Target, a YARHG domain-containing protein from a Verrucomicrobiota bacterium: MFPETRTRRLTAADVAGWDEDKLRYAINEIYARGGYDFATPEIKDIFMRLSWYNDRVVIGRSQDEAARHLSPLENANLEFLQRIRQARVH

Starting design, a 79-residue minibinder: SEEERRRNEATLKLLYLLFIYTAENADENPEKAREFLEEAREDAEELERAIRRQPRPDEDQLRRVESLKRRIQEVLDRL

Computed backbone of the complex, before any changes:
Amino acid sequence: MFPETRTRRLTAADVAGWDEDKLRYAINEIYARGGYDFATPEIKDIFMRLSWYNDRVVIGRSQDEAARHLSPLENANLEFLQRIRQARVH
Amino acid sequence: SEEERRRNEATLKLLYLLFIYTAENADENPEKAREFLEEAREDAEELERAIRRQPRPDEDQLRRVESLKRRIQEVLDRL
């Protein structure tokens, strides 16, 4: 759903209109690319419907381990999106 | 257009929020704060260009983005 998170650096202008649901989905999609085994069953069910996630998920893989399987660009975008969420609740 | 002005406003508000959060927490990891503030400065410069591209640039937005860029630089200078 968010191919740009692996292809270019996201900017504030790109994401300024994103609501919390969109932010959360984009963050989860990046983790899913790293093979993260979602701990929340509802979230895992959503991604298990995608054939590419079924091919990538590694049972028991943590978020930290998933991040090690992401490109530097994907990790930079992940950190940026997480910082936005942190700033909004701070 | 008015849609573009609203998008620029949302961008400005987000950058300001990100700046405040990063500056308040810079001491915990100054190297990371520097990296993010450098990126935020780039985003602020692009936002200024987007504001100026409008037929009648919003003067309040211009003043606020220039102020934000100055504040980002002040924090960068002391890290």

The site is a helical surface of the target, where Ala12, Phe80, Ile84 and Ala87 form a nonpolar patch bordered by Arg9, Glu79, Arg83 and Arg88. The binder's first helix covers the patch with Thr11, Leu14, Leu15, Leu17, Leu18 and Tyr21, while its second contributes Lys32, Phe36, Glu39 and Asp43. All structures and binding effects here are predictions, not measurements.

Round 1 puts isoleucine in place of the binder's Ala10, glutamate in place of Leu18 and leucine in place of Tyr21, and scores far below the start, which remains the current lead. No reliable pose emerges. Leu18 normally rests against the target's Phe80, Arg83 and Ile84, so glutamate may bury a charge, while leucine cannot make Tyr21's hydrogen bond to target Gln86.

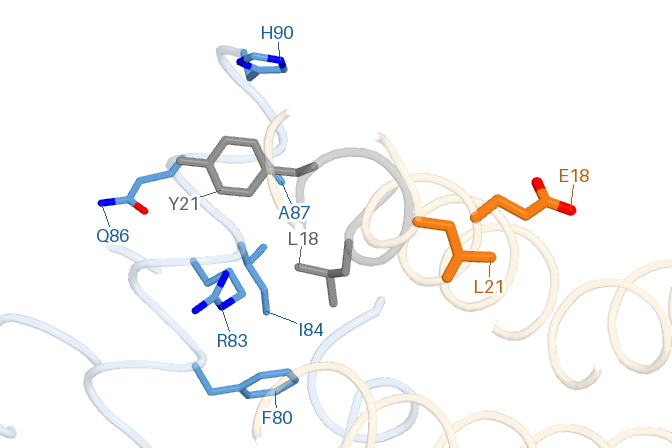
Leucine at 21 and glutamate at 18, overlaid on the earlier pose near target Phe80, Arg83, Ile84 and Gln86, with old side chains gray, new ones orange and target residues blue. In every panel, a dashed line is a polar contact in that particular model; the text goes by what most predictions agree on, which may be fewer bonds.

Round 2, with tyrosine in place of Leu14, glutamine in place of Glu39 and glutamate in place of Asp43, is predicted to weaken binding greatly. The model cannot place this binder with confidence. Tyrosine may overfill Leu14's space among the target's Ala12, Val15, Ala16 and Ile84, and the other mutations neutralize or lengthen the two acids paired with target Arg9.

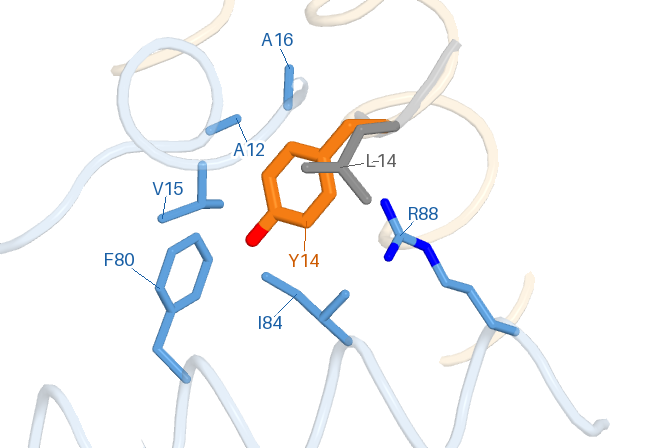
Tyrosine at 14, overlaid on the earlier pose near target Ala12, Val15, Ala16 and Ile84.

Round 3 has aspartate in place of Ala10, tryptophan in place of Thr11 and serine in place of Tyr21. By the model, it is much less likely to bind, and its position is uncertain. The binder's Thr11 lies against target Ala12 and Ala13, perhaps too closely for tryptophan, and serine gives up the ring spanning target Arg83, Gln86, Ala87 and His90.

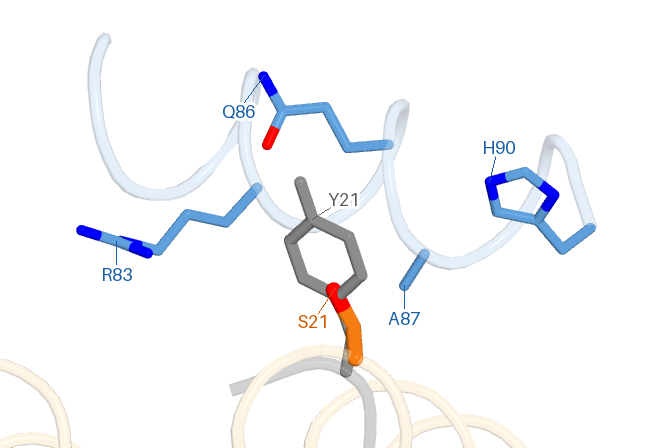
Serine at 21, with target Arg83, Gln86, Ala87 and His90.

In round 4, valine in place of Thr22, glutamine in place of Phe36 and arginine in place of Glu59 are together computed to be very unfavorable. No dependable complex results. Of the original residues, only Phe36 has substantial contacts, with target Phe80 and Arg83. Glutamine offers neither its ring nor a charge to pair with that arginine, though the other mutations could also contribute.

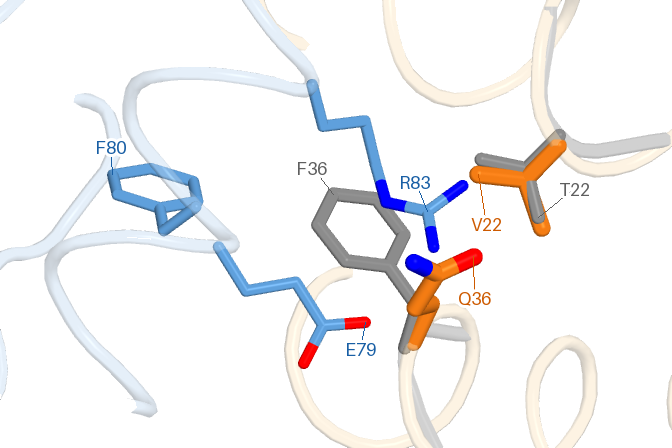
Glutamine at 36 and valine at 22, overlaid on the earlier pose near target Glu79, Phe80 and Arg83.

Round 5 combines isoleucine in place of Leu18, valine in place of Thr22 and arginine in place of Glu39, and is predicted to bind far more weakly. The pose is unresolved. Arginine would face target Arg9 with a like charge where there was a salt bridge, and isoleucine's branching near the backbone may fit poorly against target Phe80 and Ile84.

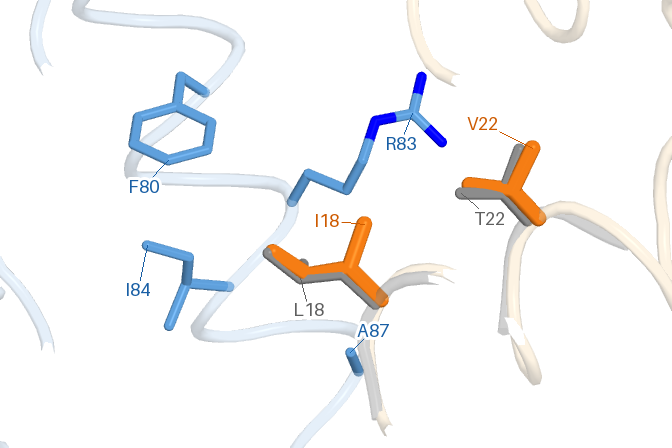
Isoleucine at 18 and valine at 22, overlaid on the earlier pose near target Phe80, Arg83 and Ile84.

With leucine in place of Tyr21 and glutamate in place of Lys32, round 6 scores far below the current lead. The binder finds no convincing position. Losing the tyrosine ring may cost contact area, and the reversed charge would turn a salt bridge with target Glu79 into repulsion.

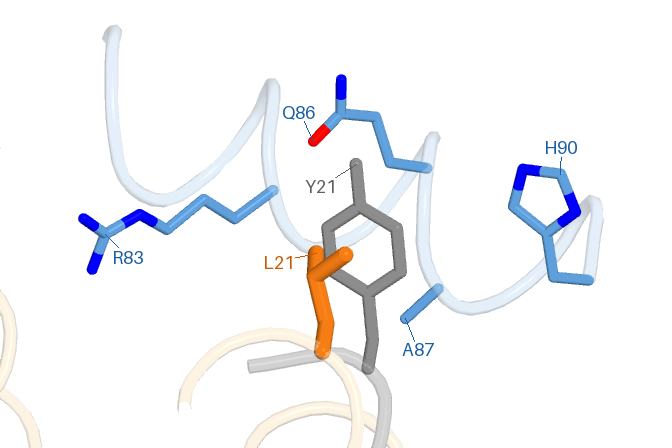
Leucine at 21, with target Arg83, Gln86, Ala87 and His90.

Round 7 introduces arginine in place of Asn25 and glutamate in place of Phe36. The pair is predicted to strengthen binding and is carried forward. Asn25 had no lasting contact, whereas Arg25 touches and hydrogen-bonds to target His90. Glu36 gives up contact with target Phe80 but forms a salt bridge with target Arg83, as Glu39 now does too. These gains appear to outweigh Glu36's closeness to the target's acidic Glu79 and Lys32's lost packing there, although neither mutation can be credited alone.

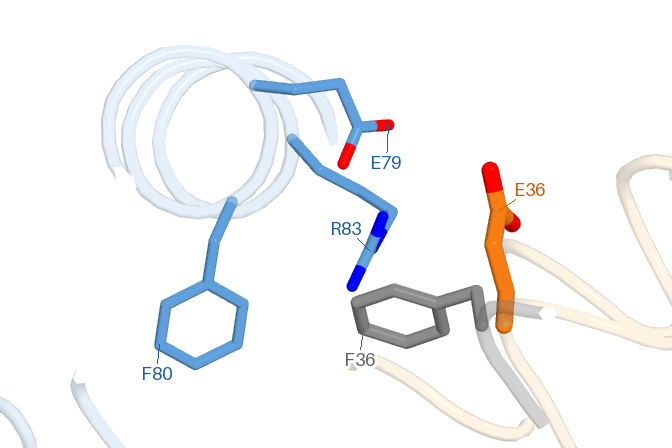
Glutamate at 36, with target Glu79, Phe80 and Arg83.

Round 8 takes valine in place of Ala10, isoleucine in place of Glu24 and serine in place of Asp43, and is far less likely to bind, by the model. No trustworthy pose remains. Ala10 and Glu24 only graze the target, so suspicion falls on losing Asp43, which pairs with target Arg9 and hydrogen-bonds to the backbone of target Ala12.

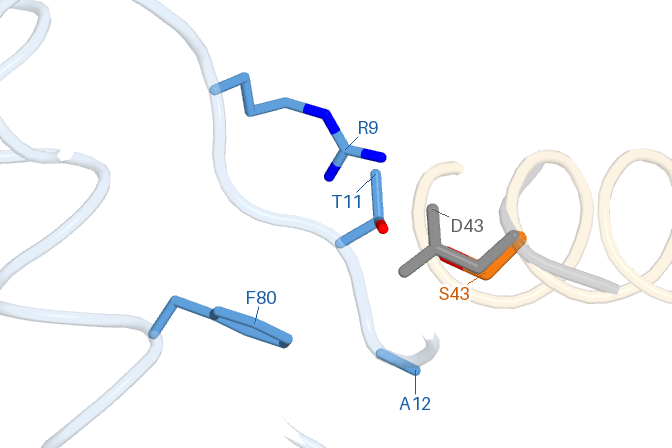
Serine at 43, overlaid on the earlier pose near target Arg9, Thr11 and Ala12.

Phenylalanine in place of Leu15, alanine in place of Glu24 and tyrosine in place of Glu39 make up round 9, which is computed to be highly unfavorable. The binder's placement becomes uncertain. Tyrosine cannot replace Glu39's salt bridges to target Arg9 and Arg83, and phenylalanine may crowd target Ala12, which Leu15 touches.

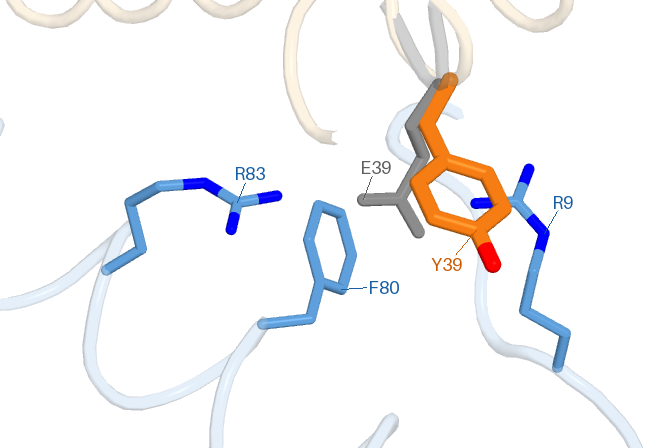
Tyrosine at 39, overlaid on the earlier pose near target Arg9, Phe80 and Arg83.

Round 10 uses asparagine in place of Ala10, isoleucine in place of Glu42 and arginine in place of Asp43, and is predicted to weaken binding sharply. The model settles on no clear complex. Two acids near target Arg9 disappear and a positive charge arrives, plausibly replacing attraction with repulsion.

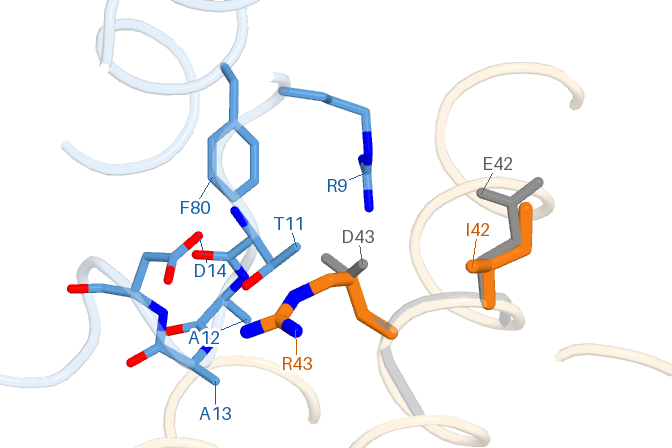
Arginine at 43 and isoleucine at 42, overlaid on the earlier pose near target Arg9, Thr11 and Ala12.

Round 11, with isoleucine in place of Leu14 and lysine in place of Glu24, scores far below the current lead. Ile14 still meets target Ala12, Val15 and Ala16 but no longer reaches Ile84, and Lys24 loses a faint touch on target His90. Although Ala10 now rests on target Ala16, Tyr21 leaves target Arg83 and Asp43 loses its backbone hydrogen bond. A small shape change may thus shift both helices, though the lysine could share responsibility.

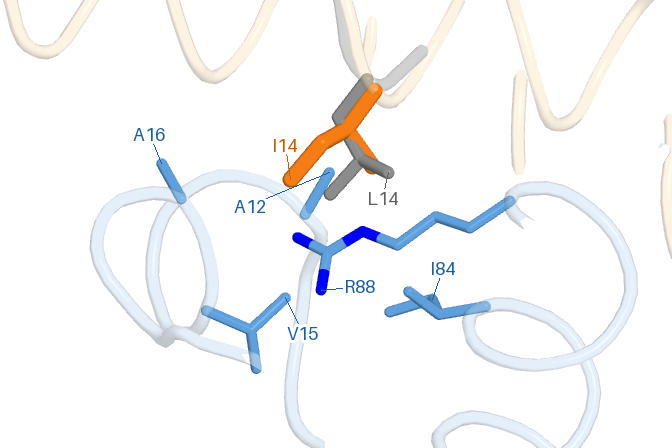
Isoleucine at 14, with target Ala12, Val15, Ala16 and Ile84.

Round 12 brings glutamate in place of Leu17, glycine in place of Asp27 and valine in place of Leu47. It is predicted to bind more tightly and becomes the current lead. Leu17 lay against target Ala87 and Arg88, while Glu17 forms a salt bridge with Arg88, a reasonable match at the edge of the patch. Tyr21 hydrogen-bonds to target Gln86, and Glu46 gains a hydrogen bond to target Thr11. Positions 27 and 47 make no persistent contact but may contribute indirectly.

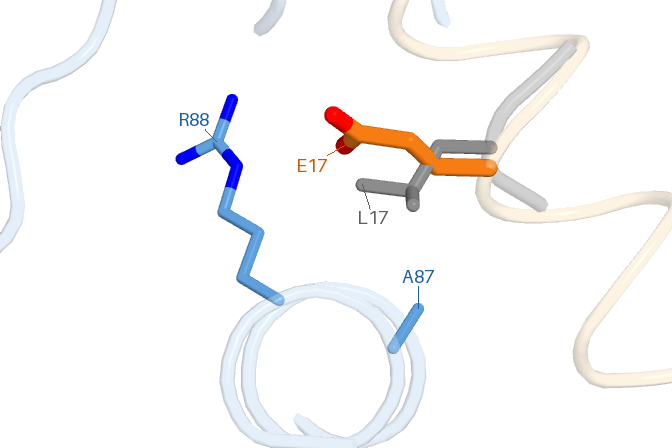
Glutamate at 17, with target Ala87 and Arg88.

Round 13 sets phenylalanine in place of Thr11, aspartate in place of Glu39 and glycine in place of Asp43, and is computed to be strongly unfavorable. No credible pose is found. The ring may crowd target Ala12 and Ala13, the shorter acid may not reach both target Arg9 and Arg83, and glycine removes Asp43's side chain entirely.

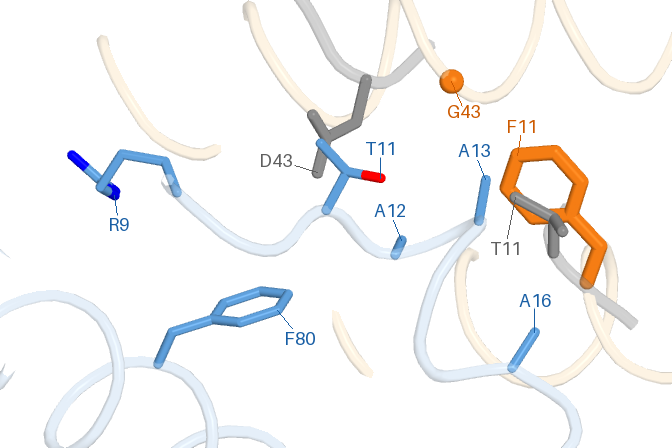
Phenylalanine at 11 and glycine at 43, with target Arg9, Thr11, Ala12 and Ala13.

In round 14, leucine in place of Glu17, arginine in place of Glu42 and alanine in place of Glu46 give a design predicted to bind much more weakly. Leu17 returns to target Ala87 and Arg88 without the salt bridge. Positions 42 and 43 both lose their pairing with target Arg9, and Ala46 cannot hydrogen-bond to target Thr11. Since earlier leads tolerated Leu17, the damage may lie mostly in the second helix.

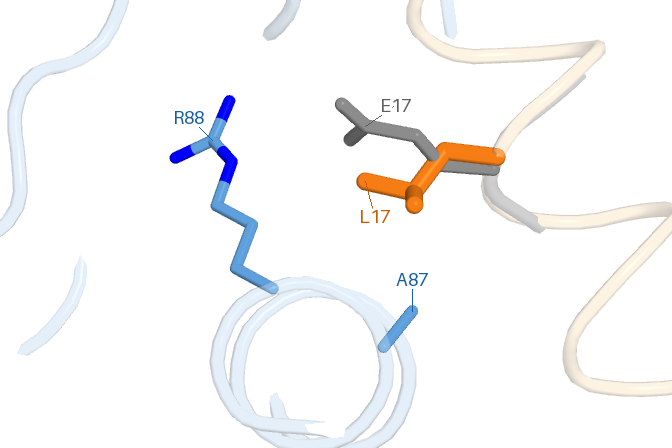
Leucine at 17, with target Ala87 and Arg88.

Round 15 has threonine in place of Ile20, valine in place of Leu62 and phenylalanine in place of Val75. It scores above the current lead, and all three mutations are kept. None of these positions steadily touches the target before or after, so contacts do not explain the gain.

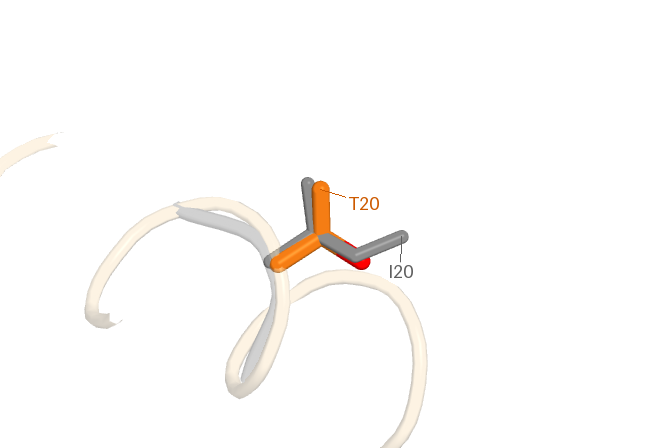
Threonine at 20, with no target residue close enough to draw.

Round 16 tests arginine in place of Thr11 and threonine in place of both Tyr21 and Glu24. The model makes it far less likely to bind and leaves its pose undetermined. Arginine may be too large beside target Ala12 and Ala13, and threonine cannot cover the target's Arg83 to His90 stretch as Tyr21 does.

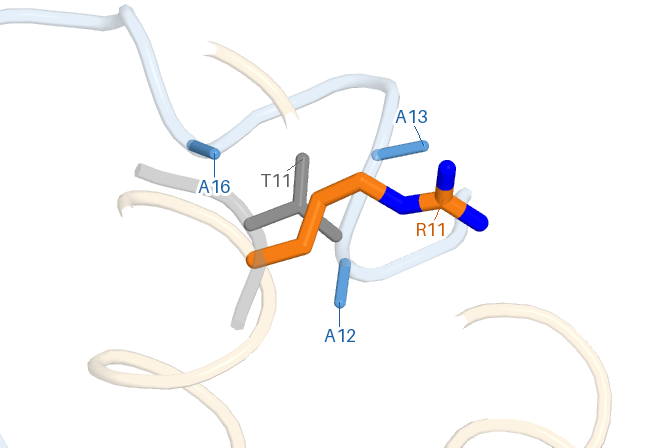
Arginine at 11, with target Ala12, Ala13 and Ala16.

The best design overall carries the mutations of rounds 7, 12 and 15, scores far above the start and has a confidently predicted interface: SEEERRRNEATLKLLYELFTYTAERAGENPEKAREELEEAREDAEEVERAIRRQPRPDEDQVRRVESLKRRIQEFLDRL

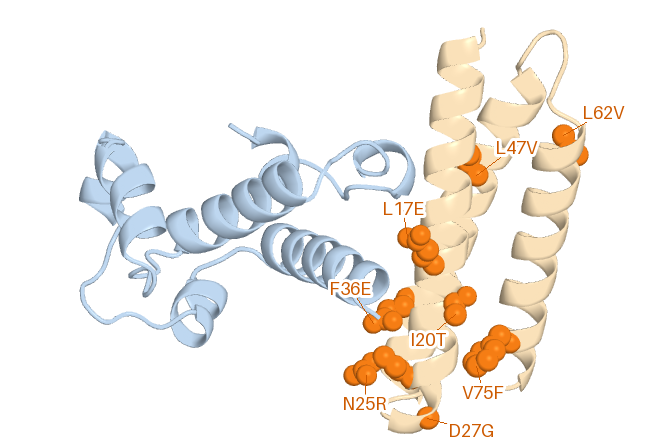
The final complex, with the target pale blue, the binder pale orange and side chains that differ from the start as orange spheres.

The predictions favor a close-fitting nonpolar center bordered by complementary charges, though mutations always came in groups, so individual preferences are inferred. On the binder's first helix, they favor a small residue such as threonine at 11, leucines at 14, 15 and 18 over target Ala12, Phe80 and Ile84, and tyrosine at 21 along target Arg83 to His90. Glu17 and Arg25 arrive with predicted gains, but their contacts are not steady features of the final interface.

On the second helix, the predictions favor acids: Glu36 and Glu39 for target Arg83, Glu39, Glu42 and Asp43 for target Arg9, and Glu46 for target Thr11. Lys32 complements target Glu79. They disfavor designs that add bulk at 11, reshape the central leucines, remove the ring at 21, change the length of the acids at 39 and 43, or put neutral or positive side chains opposite target Arg9.